Researcher: An arginine juts from a helix of the target, a Streptomyces transposase/invertase of the TIGR01784 family, and several residues of a 76-residue minibinder gather around it.

The target sequence is: MATYTPRFPGRGTLVEEAMSEGEAKGEAKGRAADILRILDRRGIEVSEAVRESVTSCTDLDALGTWLDRSLTASAAEELFDGA

The starting binder is: SERERLIAEARAALREMVGEQASEEEAEAMLEVISKNPKLLRIASALGDLSPRTRVYTFQRLREEFREALAREAAQ

This is the structural model for those sequences.
């Protein structure tokens, strides 16, 4: 499972990128937990594999898409439909 | 009953949004519509468990569903 996305930041933005990445990782953890709470309260089964995929993801755009889908999906695998 | 518990949880969560996000009247009207839709009721009952940013986002999505339902009725 991916634990981070490698980056080659430009010289003039290293501090801004480091701060932004730390904020993104914290937000990703919160967003992942929220996704799982929503699915659980809706009674949607979440396999161990899906739970791991969601909790290990640090891509805020992907997690945002999955959050939207968690509100309407009929099965947990639908979070990952398409890209 | 489970339904009664979900309604109580949804009511409490929607009342927490009163002020910056909704009026008291809107929150009660939303609860009326939401309580009749099991899927929406489960989502609304979960609001209190969500992080602040997701709670606002999820509330706004529920409000959109509510307003769309009102618009469909008005169009008849």
């Amino acid at each position: 499972m991916a634990t981070y996305t490698p980056r080659f930041p430009g010289r003039g933005t290293l501090v801004e990128e480091a701060m932004s990445e730390g904020e993104a990782k914290g937000e990703a953890k919160g967003r992942a937990a929220d996704i799982l709470r929503i699915l659980d309260r809706r009674g949607i089964e979440v396999s161990e594999a899906v739970r791991e995929s969601v909790t290990s993801c640090t891509d805020l755009d992907a997690l945002g898409t999955w959050l939207d889908r968690s509100l309407t999906a009929s099965a947990a695998e639908e979070l990952f439909d398409g890209a | 009953s489970e339904r009664e518990r979900l309604i109580a949880e949804a009511r409490a969560a929607l009342r927490e949004m009163v002020g910056e996000q909704a009026s008291e009247e809107e929150a009660e009207a939303m609860l009326e519509v939401i309580s009749k839709n099991p899927k929406l009721l489960r989502i609304a009952s979960a609001l209190g468990d969500l992080s602040p940013r997701t709670r606002v986002y999820t509330f706004q999505r529920l409000r959109e569903e509510f307003r769309e339902a009102l618009a469909r009725e008005a169009a008849q």

How do they meet?

Modeller: The structures and binding effects here are all computed and would need experiments to confirm them. That arginine is target Arg41, which forms salt bridges with binder Glu9 in helix 1 and Asp49 in helix 3. The binder's next loop lies against target Asp34 and Ile38, and its helix 4 reaches target Leu67, Asp68 and Leu71.

Researcher: With the start as the running best, indicate whether L50P+S51Q raises, lowers, or preserves binding.

Modeller: It lowers predicted binding sharply. In the starting loop, binder Leu50 rests against target Asp34 and Ile38, while binder Ser51 hydrogen-bonds to that aspartate through both backbone and side chain. The variant has no reliable placement. Proline may distort the loop and glutamine may be too long for serine's bond, but their effects cannot be separated.

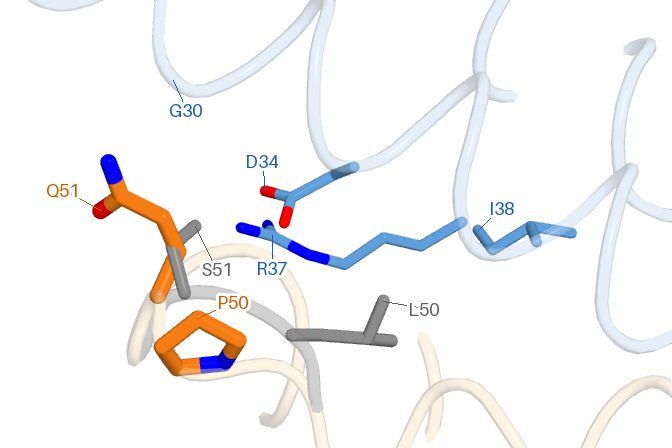
L50P+S51Q is laid onto the earlier pose, with old side chains gray, new ones orange, and target Gly30, Asp34, Arg37 and Ile38 blue. Dashes in these pictures mark polar contacts in a single prediction; the text counts only contacts that most of the models share.

Researcher: Does E9Y+L50F hurt the binder's binding?

Modeller: Yes, it is predicted to hurt badly, and no dependable complex emerges. Tyrosine cannot keep binder Glu9's salt bridge to target Arg41, and a phenylalanine ring may fit poorly where leucine meets target Ile38. Either edit could be responsible.

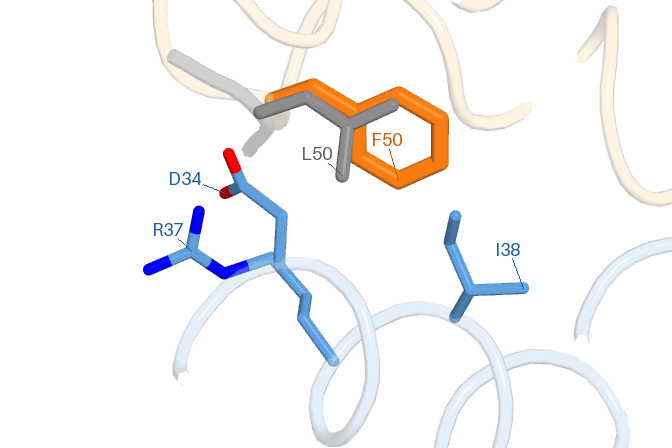
The L50F edit is shown with target Asp34, Arg37 and Ile38.

Researcher: I'm curious whether L50K leaves the target bound more firmly than the running best does.

Modeller: No, far less firmly in the prediction, with no trustworthy arrangement of the chains. This trial isolates binder position 50. A charged lysine is probably a poor substitute for leucine against the hydrophobic side chain of target Ile38.

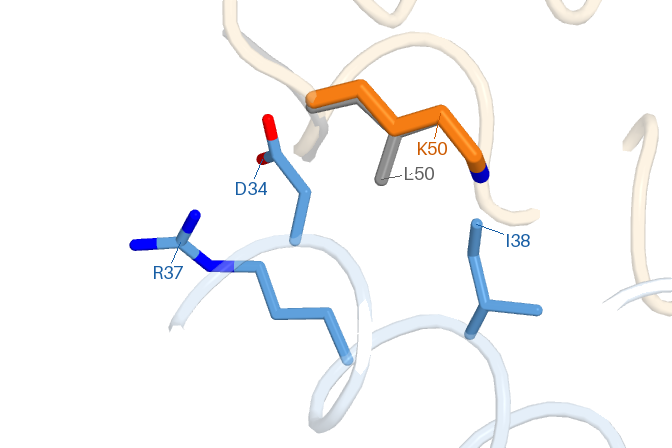
L50K is overlaid on the earlier pose beside target Asp34, Arg37 and Ile38.

Researcher: Describe how the D49E+S51D variant binds compared with the running best.

Modeller: It is predicted to bind more weakly. Binder Glu49 forms salt bridges with target Arg37 and Arg41, but binder Asp51 keeps only the backbone bond to target Asp34. The binder shifts toward target Gly30 and Arg31, losing contacts that include its Ser45 backbone bond to target Arg41. Placing one aspartate beside another may cause the shift, though neither edit appears alone.

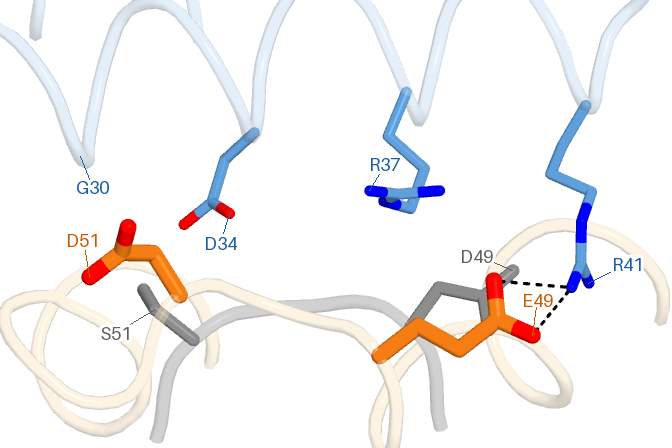
D49E+S51D is shown with target Gly30, Asp34, Arg37 and Arg41.

Researcher: Does E9I raise, lower, or preserve binding?

Modeller: It roughly preserves predicted binding. Binder helix 1 gives up its salt bridge to target Arg41, and isoleucine makes no lasting contact in its place. That bridge seems dispensable, perhaps because helix 3 also holds the arginine. The start remains the running best.

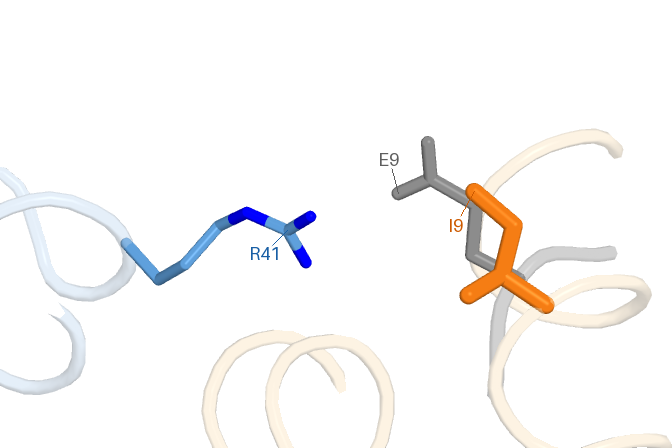
E9I is shown with target Arg41.

Researcher: Does R53E+Y57F hurt binding?

Modeller: No, computed binding is essentially unchanged. In binder helix 4, Arg53's salt bridge to target Glu27 gives way to two neighbouring negative charges. Binder Phe57 loses tyrosine's hydrogen bond to target Asp68 but still lies against that residue and Leu67. Neither polar contact appears essential, and the edits are not kept.

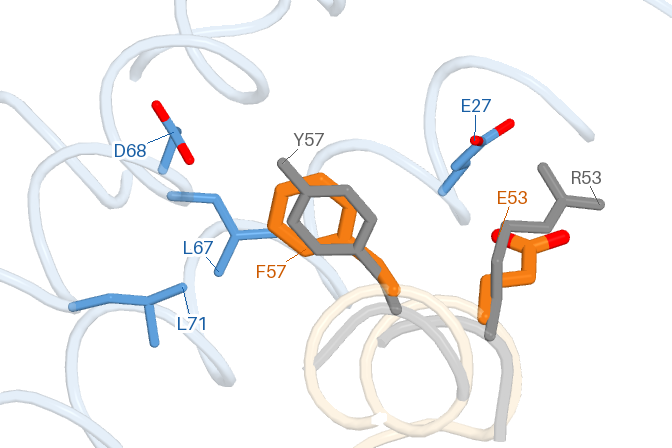
R53E+Y57F is shown with target Glu27, Leu67, Asp68 and Leu71.

Researcher: Does L50V leave the target bound more firmly than the running best does?

Modeller: No, less firmly, as modelled. Valine in the binder's loop touches target Asp34 and Ile38, just as leucine does, so the contacts alone don't explain the loss. Being shorter and branched nearer the backbone, it may fill the space less well.

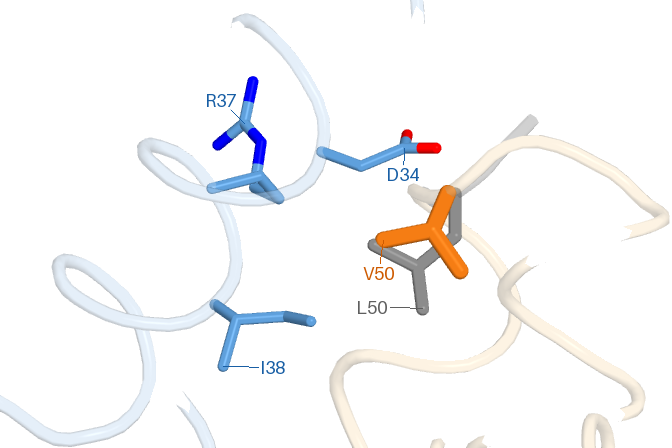
L50V is shown with target Asp34, Arg37 and Ile38.

Researcher: Describe how D49K+L50V binds compared with the running best.

Modeller: It is expected to bind more weakly. Binder Lys49 lies along target Arg37 and Arg41, putting a positive charge by Arg41 where there was a salt bridge, and binder Ser45 loses its backbone bond to that arginine. This looks unfavourable, but L50V already ranks lower alone, so lysine's share is unclear.

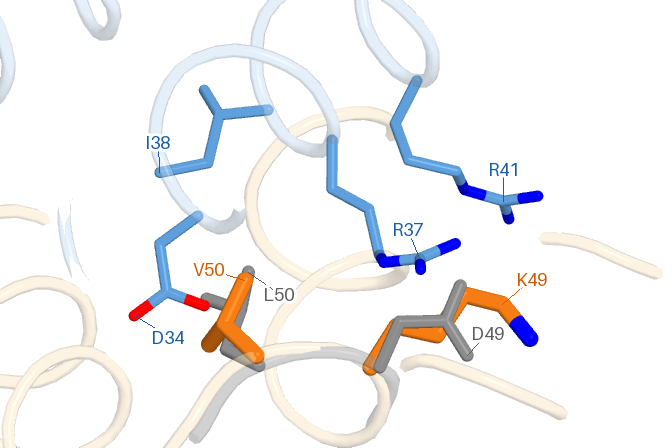
D49K+L50V is shown with target Asp34, Arg37, Ile38 and Arg41.

Researcher: Indicate whether T54H raises, lowers, or preserves binding.

Modeller: It greatly lowers predicted binding. Binder Thr54, in helix 4, hydrogen-bonds to target Asp34 and fits against both it and Leu67. With histidine, the binder's position is uncertain. The ring is probably too bulky for a spot where threonine supplies a hydroxyl and a methyl in little space.

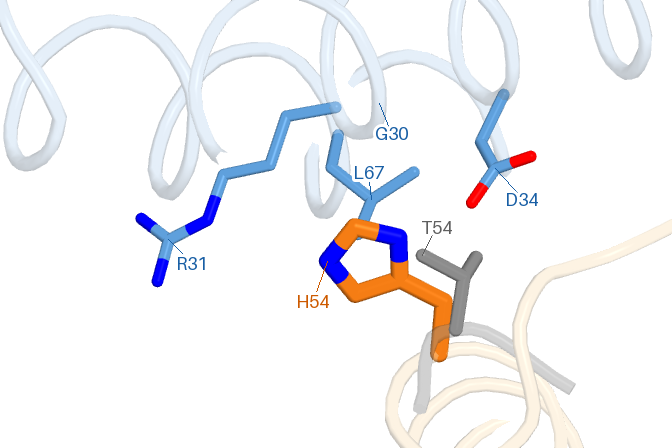
T54H is shown with target Gly30, Arg31, Asp34 and Leu67.

Researcher: Does A46E hurt binding?

Modeller: Yes, severely, according to the prediction, which finds no convincing way to seat the binder. Its Ala46, in helix 3, sits directly against target Arg41. Glutamate might seem a natural partner for arginine, but a long, polar side chain apparently does not suit such close quarters.

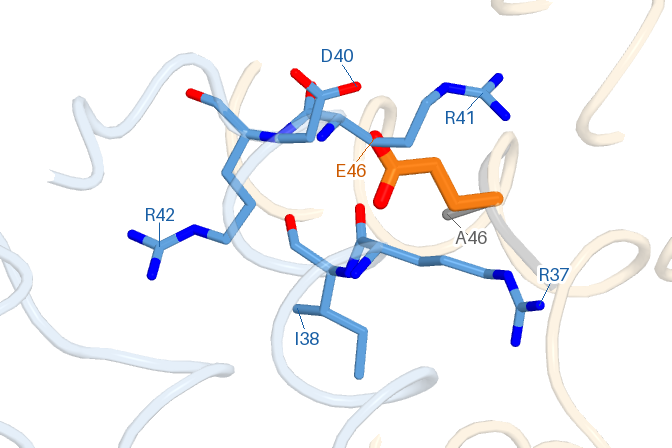
A46E is laid onto the earlier pose near target Arg37, Ile38, Asp40, Arg41 and Arg42.

Researcher: I'm curious whether A46V+D49E leaves the target bound more firmly.

Modeller: Yes, more firmly, as computed. Binder Val46 keeps alanine's contact with target Arg41 and also reaches Arg37. Binder Glu49 retains the salt bridge to target Arg41, though the backbone bond to Arg37 goes. Valine may cover the arginines' hydrocarbon stems better, but the credit belongs to the pair. Both edits enter the running best.

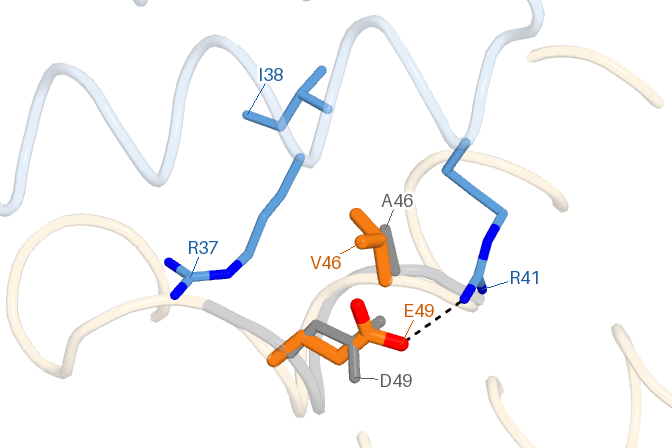
A46V+D49E is shown with target Arg37, Ile38 and Arg41.

Researcher: Describe how V46Y+T54N binds compared with that running best.

Modeller: It is predicted to bind far more weakly, and its contacts cannot be assigned. Tyrosine may crowd target Arg37 and Arg41 where binder Val46 fits. Asparagine at binder position 54 can still form hydrogen bonds, but lacks threonine's shape against target Asp34 and Leu67. Either or both could do the damage.

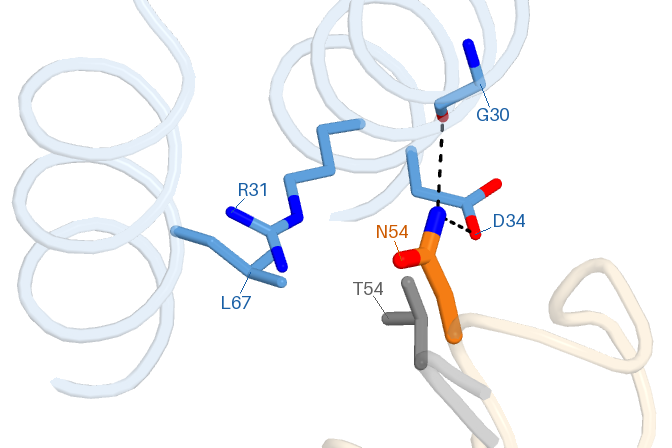
The T54N edit is shown with target Gly30, Arg31, Asp34 and Leu67.

Researcher: Does E16G+R67Y raise, lower, or preserve binding?

Modeller: It raises predicted binding, and both edits are carried forward. Binder positions 16, in helix 1, and 67, in helix 4, have no persistent contact with the target before or after. Binder Val46 gains a contact with target Ile38, which could reflect a subtle adjustment, but the contacts offer no direct explanation.

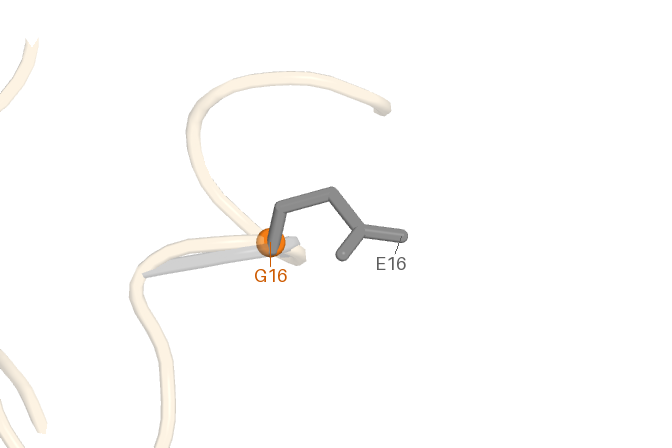
The E16G edit is shown, with no target residue near enough to draw.

Researcher: Does K39H+I43V hurt binding?

Modeller: Yes, it hurts modelled binding. In binder helix 3, His39 hydrogen-bonds to target Arg42, where lysine lay against it despite their like charges. Binder Val43 still touches target Arg42 and Leu71, with one carbon fewer than isoleucine. Thinner packing could outweigh the new bond, but the pair leaves the cause open.

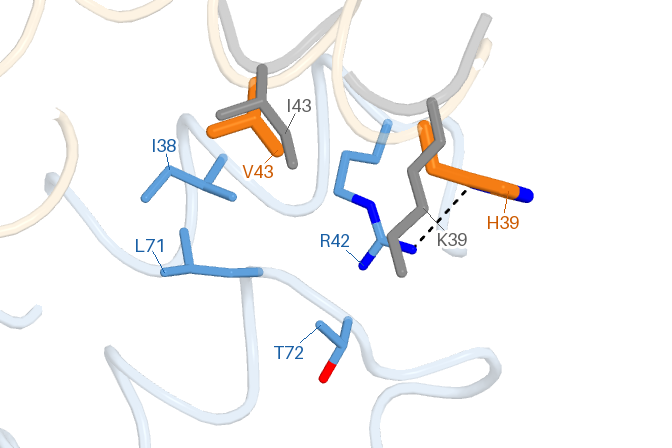
K39H+I43V is shown with target Ile38, Arg42, Leu71 and Thr72.

Researcher: Is the target bound more firmly with K39W+V46D than with the running best?

Modeller: No, much less firmly in the prediction, which yields no credible bound structure. Aspartate puts a charge where binder Val46 meets target Arg37, Ile38 and Arg41, and shedding its water there is probably costly. That agrees with A46E, though the bulky tryptophan near target Arg42 may contribute.

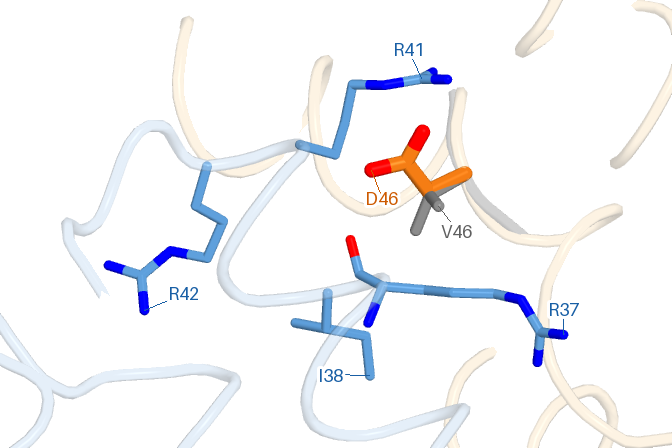
The V46D edit is overlaid on the earlier pose with target Arg37, Ile38, Arg41 and Arg42.

Researcher: Describe how R53G binds compared with the running best.

Modeller: It is expected to bind about as well. Glycine removes binder Arg53's salt bridge to target Glu27 and adds no stable contact. Together with R53E+Y57F, this suggests that the bridge contributes little. The running best keeps its arginine.

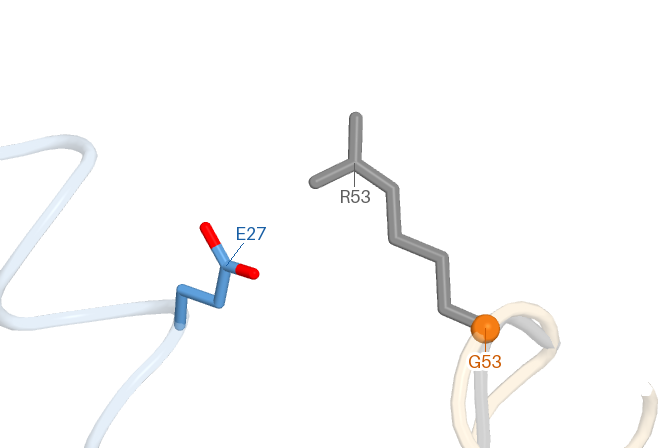
R53G is shown with target Glu27.

Researcher: Indicate whether K39R raises, lowers, or preserves binding.

Modeller: It raises computed binding. Like lysine, binder Arg39 lies against the positively charged target Arg42, but it also touches target Thr72 and hydrogen-bonds to the backbone of Leu71. Since the charge is unchanged, arginine's longer reach and broad hydrogen-bonding tip probably explain the gain. The edit is kept.

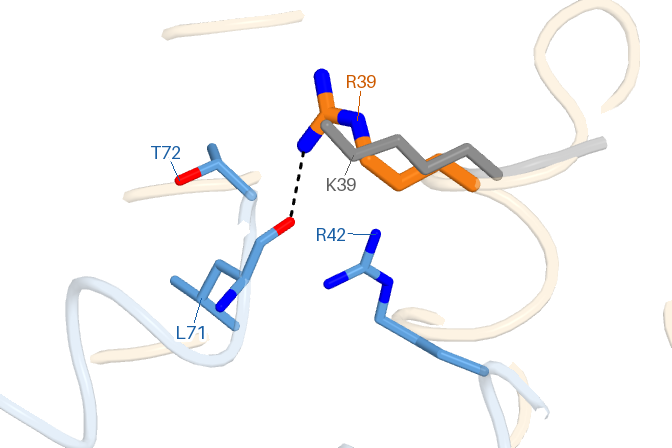
K39R is shown with target Arg42, Leu71 and Thr72.

Researcher: Does V46Q hurt binding?

Modeller: Yes, the predicted loss is large, and the binder has no well-defined placement. Valine's fit against target Arg37, Ile38 and Arg41 is traded for a longer, polar side chain. Glutamine is neutral, so negative charge alone cannot explain the losses at binder position 46. Excess size or polarity is the likelier common thread.

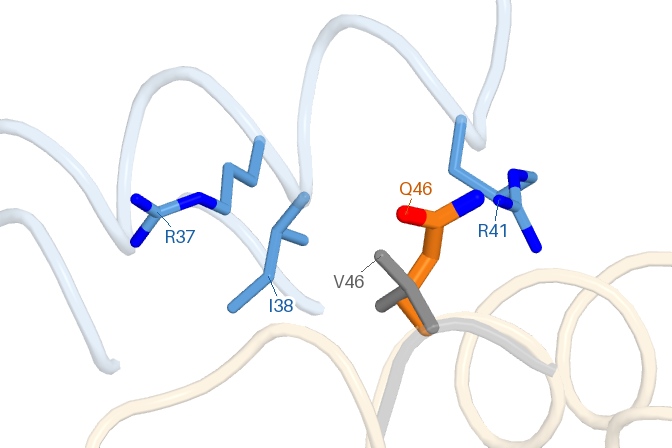
V46Q is laid onto the earlier pose beside target Arg37, Ile38 and Arg41.

Researcher: Which design ranks best overall?

Modeller: The one carrying E16G+K39R+A46V+D49E+R67Y. It is predicted to bind far better than the start, and its interface is modelled with confidence.

Its sequence is: SERERLIAEARAALRGMVGEQASEEEAEAMLEVISKNPRLLRIASVLGELSPRTRVYTFQRLREEFYEALAREAAQ

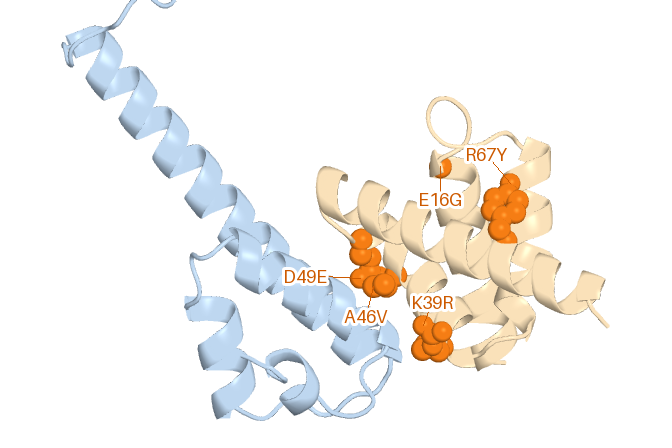
The whole final complex shows the target in pale blue, the binder in pale orange, and side chains that differ from the start as orange spheres.

Researcher: What does this target want from a binder?

Modeller: The predictions favour a close hydrophobic fit around target Ile38 and the stems of Arg37 and Arg41. That means a small nonpolar residue at binder position 46, valine in the best design, and leucine at 50. Every variant with a polar or bulky residue at 46, or a replacement for Leu50, ranks lower.

Beside target Asp34, they favour the small hydroxyl-bearing binder residues Ser51 and Thr54, although Ser51 changes only in paired edits. Larger or acidic replacements there look risky. An acid at binder position 49 complements target Arg41, and arginine at binder position 39 reaches target Leu71 and Thr72. Binder Ile43 seems worth retaining, again on paired evidence.

The binder's salt bridges from Glu9 and Arg53, and its Tyr57 hydroxyl, appear more negotiable. Despite the site's many arginines, the predictions favour keeping added charges out of the closely packed centre.